Student: The target is a DUF1311 domain-containing protein from Dyadobacter, possibly just one domain of it: MKKYLLASLIFLVSLNISFGQVNENSYAKAEKEINSVYQKILQEYATDKEFIKNLRSSQRLWIQFRDAEVKARYPDREPGYYSRVHSMCLANLKTELTNERIKTLRVWLAGIEEGNVCAGSVKRKH

The starting nanobody, numbered sequentially along its chain, is: QVQLQESGGGLVQAGGSLRLSCAASGSIIEVFNVGWYRQAPGKQRELVAHSNLFGDITYADSVKGRFTISRDNAKNTVYLQMNSLKPEDTAVYYCNADNSMFGTPSEEYWGQGTQVTVSS

Modelled complex:
Amino acid sequence: MKKYLLASLIFLVSLNISFGQVNENSYAKAEKEINSVYQKILQEYATDKEFIKNLRSSQRLWIQFRDAEVKARYPDREPGYYSRVHSMCLANLKTELTNERIKTLRVWLAGIEEGNVCAGSVKRKH
Amino acid sequence: QVQLQESGGGLVQAGGSLRLSCAASGSIIEVFNVGWYRQAPGKQRELVAHSNLFGDITYADSVKGRFTISRDNAKNTVYLQMNSLKPEDTAVYYCNADNSMFGTPSEEYWGQGTQVTVSS
Repeated sequence: MKKYLLASLIFLVSLNISFGQVNENSYAKAEKEINSVYQKILQEYATDKEFIKNLRSSQRLWIQFRDAEVKARYPDREPGYYSRVHSMCLANLKTELTNERIKTLRVWLAGIEEGNVCAGSVKRKH
Repeated sequence: QVQLQESGGGLVQAGGSLRLSCAASGSIIEVFNVGWYRQAPGKQRELVAHSNLFGDITYADSVKGRFTISRDNAKNTVYLQMNSLKPEDTAVYYCNADNSMFGTPSEEYWGQGTQVTVSS
């Protein structure tokens, strides 16, 4: 009984540590990717000044939105209110929101099919 | 692959002015965070002026109102206009550029520094 309880506790602690590490690495990867994607768009579209102005404004507002979403989901509480895996929960939410934004931004890198009347500033796909 | 090169440092009397330049070898000045840092002997490197990739500008309290950061995208150059210089502004000034929107940048570049010496 004692041996199996100790082994189960060590196993659970190991899983939580490993799981938290993976989620924080996924968030770090998402941060690096959105930086890279945004930079490539700015470089590729540098001659479209009106688009670049509006993209910068959009991205600034998105950062504020993401931070607000995190605070709405996980508002400040007294110390001890949140569980030990709270940092994992934060990383998961940030990763999800960031990956969704990356998907939206990648449209400018991938382009839109010729003949699409909704392309706007997006380049044509070849 | 991008290189940053500072120039414009030198010896100046207190109350004087200098303009530092940081030229980039690639077209990054328009689209990166850019900043000026300084390090005096025996001290930690400190932020002086910063312009993020959205164009928001921040100054260290010690230089606010005296220093101005600006960009010239056509010349791929960032400037630091330093007015009303004081002896405590004496330091090596470094240019920095990075692509960080959050956390750790995937690209970051430093210049080699330019000495600014302000005499009494």

Where do they meet?

Tutor: On a mostly helical surface spanning target residues E31 to R66. In the nanobody's CDR1, E30 pairs with target K49, while V31 and F32 rest on L42 and Q39. In CDR2, L53 lies against Y38, F54 covers Q59, R60 and I63, and D56 pairs with R60. In CDR3, M101 and F102 cover a patch including I34, Y38, W62 and I63. All structures and binding outcomes here are computed predictions, not measurements.

Student: What happens in the first trial, with V31Q and F102A?

Tutor: Predicted affinity decreases, and no reliable pose emerges. V31 had touched target L42, and F102 had covered E31, I34, W62, I63 and R66. Alanine cannot fill a ring's space, and glutamine is polar, so either swap could be responsible. The starting design remains the baseline.

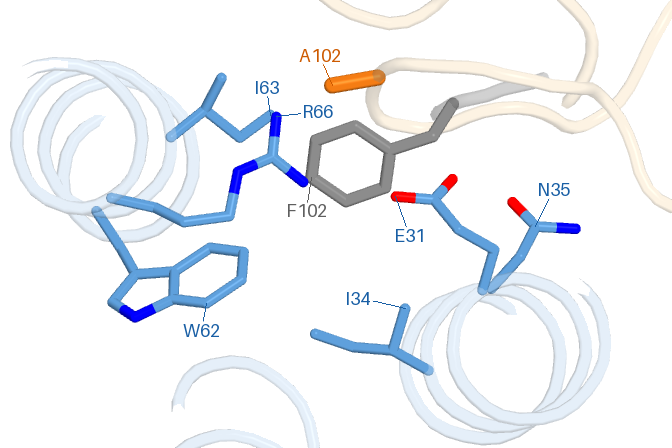
F102A near target I34, W62, I63 and R66, with the old side chain gray, the new one orange and target residues blue. Throughout, dashed lines are the polar contacts of just the one model drawn; a bond that most other predictions lack is treated as absent in the text.

Student: And E30D with V31F?

Tutor: That is a better predicted binder and becomes the baseline. The shorter D30 forms its salt bridge with target R56 instead of K49. F31 keeps the L42 contact, reaches R56 and adds a backbone hydrogen bond with Q39. A ring plausibly fills this spot better than valine, though the swaps share the credit.

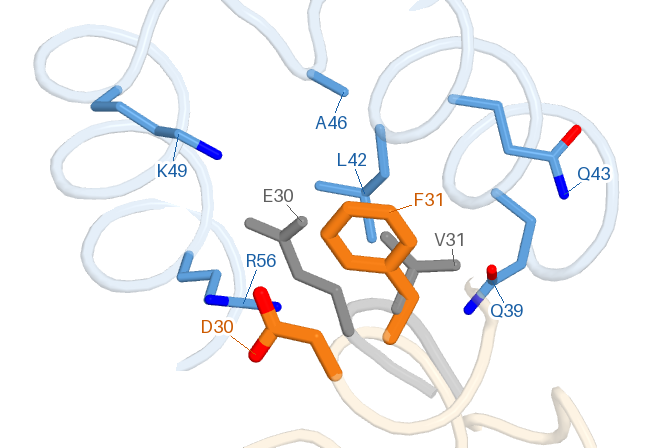
V31F and E30D beside target Q39, L42, K49 and R56.

Student: What about L53I and S100G?

Tutor: They are predicted to boost binding, so both carry forward. L53 had drifted to the margins of target Y38, and I53 settles against it. G100, like serine, only grazes N35, but its flexibility may help the loop, since neighboring N99 gains a hydrogen bond to the N35 backbone. Meanwhile, D30 and F31 lose their backbone hydrogen bonds with the target.

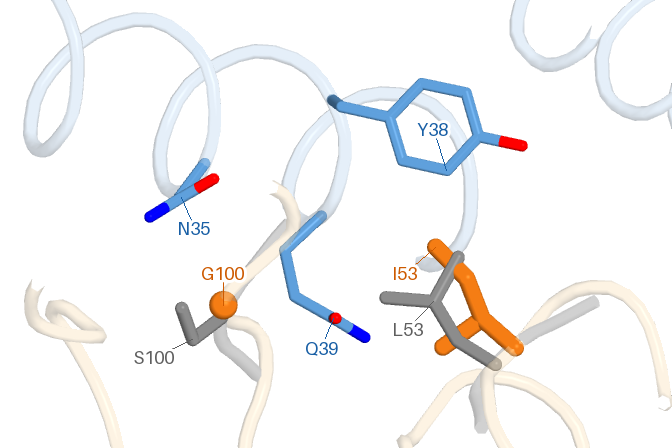
L53I and S100G with target N35, Y38 and Q39.

Student: How do M101V, P105A and S106N fare?

Tutor: Predicted affinity decreases sharply. M101 had stretched across target I34, N35, Y38, Q59 and I63; of that packing, valine keeps only Y38 and Q59. Binder N99 also loses its hold on N35. Little changes at 105 or 106, making the shorter reach at 101 the likeliest cause.

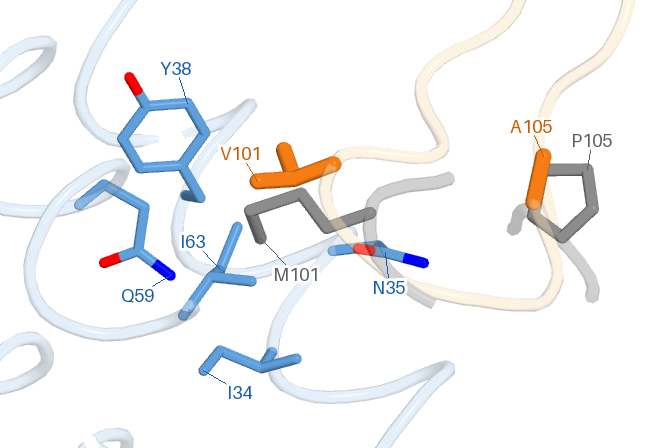
M101V and P105A near target I34, N35, Y38, Q59 and I63.

Student: What does F54M with S106N do?

Tutor: It gives a much poorer predicted binder, without a dependable pose. F54 had lain across target R56, Q59, R60 and I63, and S106 against K32. Flexible methionine may be a poor substitute for a flat ring, but S106N could contribute too.

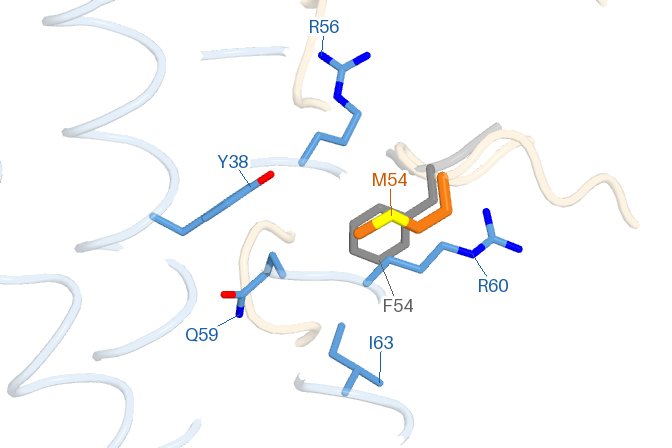
F54M, overlaid on the earlier design's pose, near target R56, Q59, R60 and I63.

Student: Suppose the swaps are M101I, T104V and S106Y.

Tutor: The calculation strongly disfavors them. I101 loses target I34 and Q59, V104 lacks threonine's backbone hydrogen bond with N35, and Y106 lies on S36 instead of K32. CDR1 sheds contacts too. As with valine, a branched residue at 101 covers less than methionine.

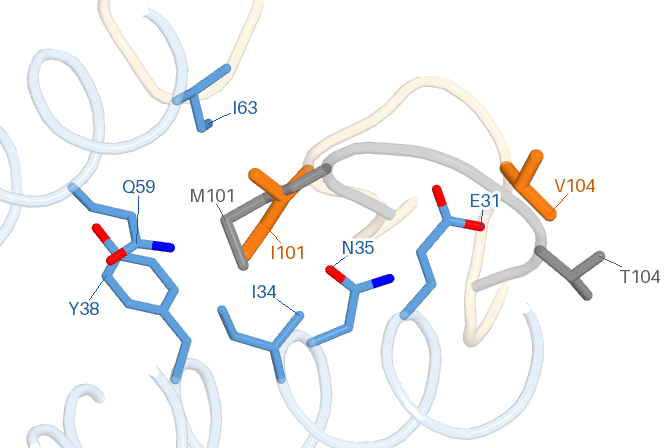
M101I and T104V beside target I34, N35, Y38, Q59 and I63.

Student: And D30N, I53L and G100L?

Tutor: These are predicted to diminish binding greatly, leaving no trustworthy pose. Asparagine removes the charge that paired with target R56, and leucine may crowd the loop where G100 skimmed N35. I53 had touched Y38, but earlier designs docked with leucine there, so that swap seems less suspect.

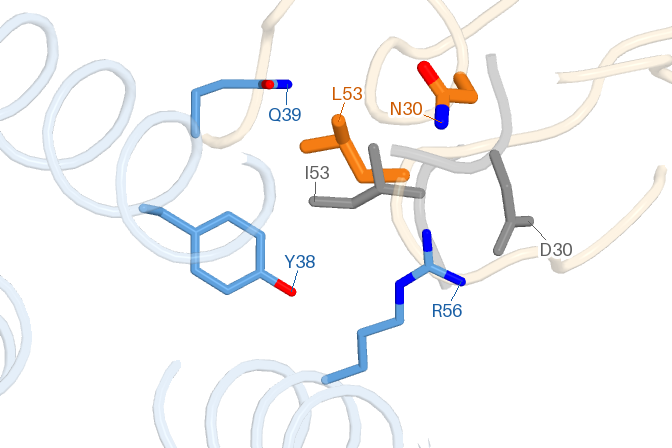
I53L and D30N with target Y38, Q39 and R56.

Student: What comes of N99T, F102Y and E107T?

Tutor: A poorer predicted binder. T99 keeps target Q39 but loses N35, and M101 loses its backbone hydrogen bond there. Y102 no longer packs against W62, perhaps because its hydroxyl shifts the ring. Position 107 gives up only a faint touch on Q39.

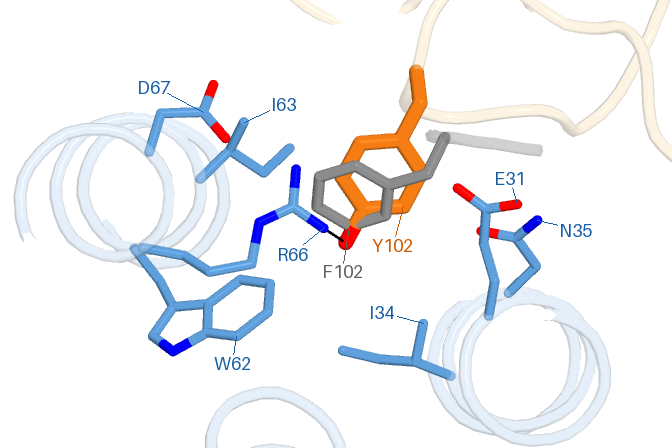
F102Y among target E31, W62, I63 and R66.

Student: How about I53T, S106D and E107D?

Tutor: Predicted affinity increases, making this the baseline. Where serine simply leaned on target K32, D106 forms a salt bridge and also hydrogen-bonds to N35. That complementary charge is the most apparent explanation, since T53 gives up Y38 and D107 has no lasting contact. D30 and F31 also regain their backbone hydrogen bonds, and F31 reaches I52.

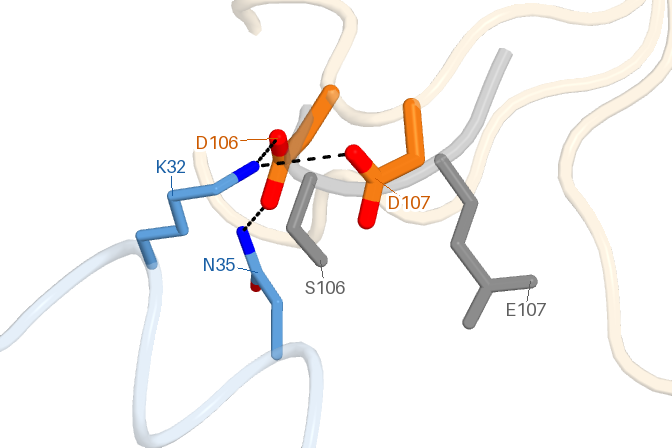
S106D and E107D near target K32 and N35, with the old binder overlaid on the new pose.

Student: What follows from I28K, F31R and D107E?

Tutor: They are computed to be highly unfavorable, with no reliable pose. F31 had nestled among target L42, Q43, A46, I52 and R56. Arginine would bring positive charge into a partly hydrophobic spot beside another arginine. I28 and D107 had little or no contact, which points toward position 31 without proving it.

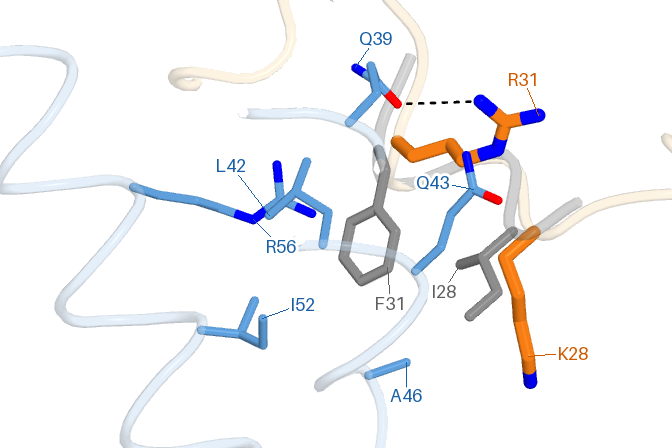
F31R and I28K near target L42, A46, I52 and R56.

Student: And I28V, F54Y and D56S?

Tutor: Predicted affinity decreases steeply, and the pose becomes uncertain. I28 was peripheral, but the other swaps both affect contacts with target R60. Serine cannot keep the D56 salt bridge, and tyrosine adds a hydroxyl to the ring lying on Q59, R60 and I63.

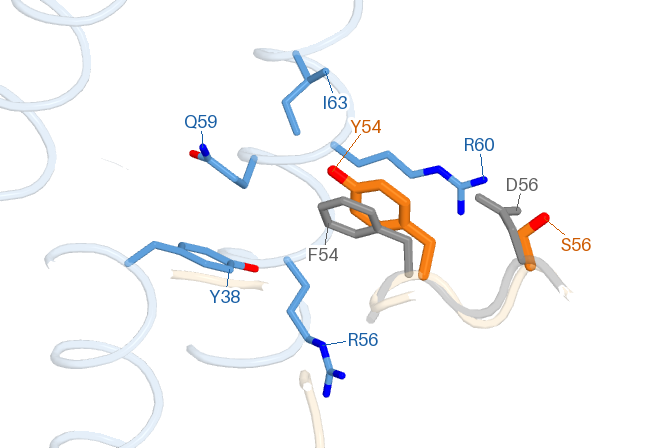
F54Y and D56S, overlaid on the earlier design's pose, near target Q59, R60 and I63.

Student: What about F54E with F102L?

Tutor: That pair is heavily disfavored by the calculation, and no convincing pose remains. Both original rings rested on target I63, with F102 also covering I34 and W62. Glutamate might seem a match for R60, but the lost aromatic surface probably matters more.

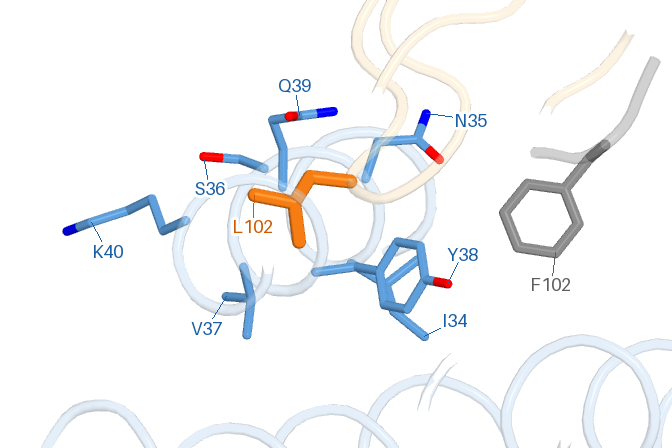
F102L, overlaid on the earlier design's pose, with target I34, N35, Y38 and Q39.

Student: What do I57T and G103K give?

Tutor: A far poorer predicted binder. Neither original residue had a lasting target contact, and K103 merely brushes E31. Binder N99 loses its N35 contacts while new backbone hydrogen bonds form, so replacing glycine may reshape CDR3. The contacts don't explain so large a drop.

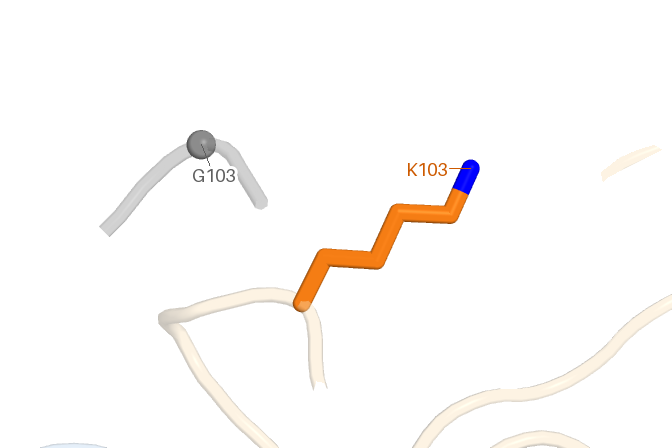
G103K, with the old binder overlaid on the new pose and no target residue near enough to draw.

Student: And D30L, F32N and F102L?

Tutor: They are predicted to diminish binding severely, with no credible pose. Together they remove the charge facing target R56, the ring on Q39 and the ring against W62. Their effects cannot be separated.

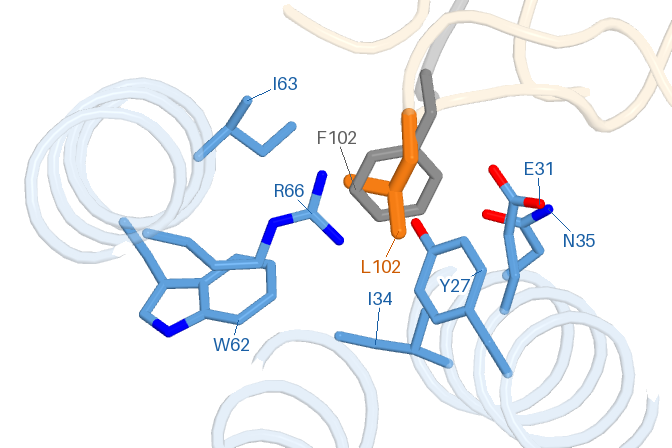
F102L near target I34, W62, I63 and R66.

Student: How does D30S with F54Y turn out?

Tutor: It is computed to be very unfavorable, again without a dependable pose. Serine cannot form the salt bridge with target R56, and tyrosine's hydroxyl may fit poorly around Q59, R60 and I63. Binder D56 is intact this time, but F54Y still isn't isolated.

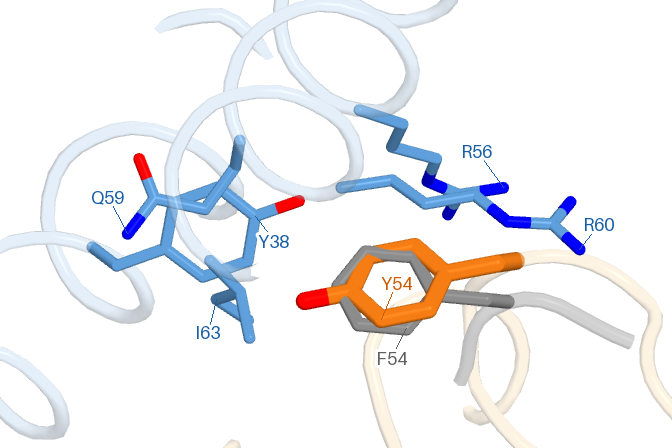
F54Y beside target R56, Q59, R60 and I63.

Student: Which design is best overall?

Tutor: The baseline from trial 9, a far better predicted binder than the start, with a confidently modelled interface. It carries E30D, V31F, L53T, S100G, S106D and E107D: QVQLQESGGGLVQAGGSLRLSCAASGSIIDFFNVGWYRQAPGKQRELVAHSNTFGDITYADSVKGRFTISRDNAKNTVYLQMNSLKPEDTAVYYCNADNGMFGTPDDEYWGQGTQVTVSS

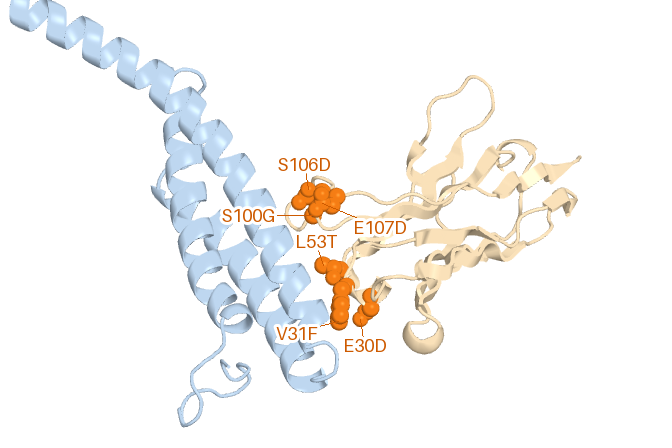
The final complex, with the target pale blue, the binder pale orange and side chains differing from the start as orange spheres.

Student: So what does this target want?

Tutor: The predictions favor a hydrophobic core with acidic residues around it. In the binder, that means phenylalanine at 54 and 102 around target I63, methionine's long reach at 101, and phenylalanine at 31 against L42 and I52. Aspartates at 30, 56 and 106 meet target R56, R60 and K32, while F32 rests on Q39 and N99 hydrogen-bonds to N35 and Q39.

Swaps always came in groups, so the cautions are inferences. The calculations argue against replacing those rings, even with tyrosine at 54 or 102, and against branching at 101, positive charge at 31, neutral residues at 30 or 56, and bulky replacements for the glycines at 100 and 103.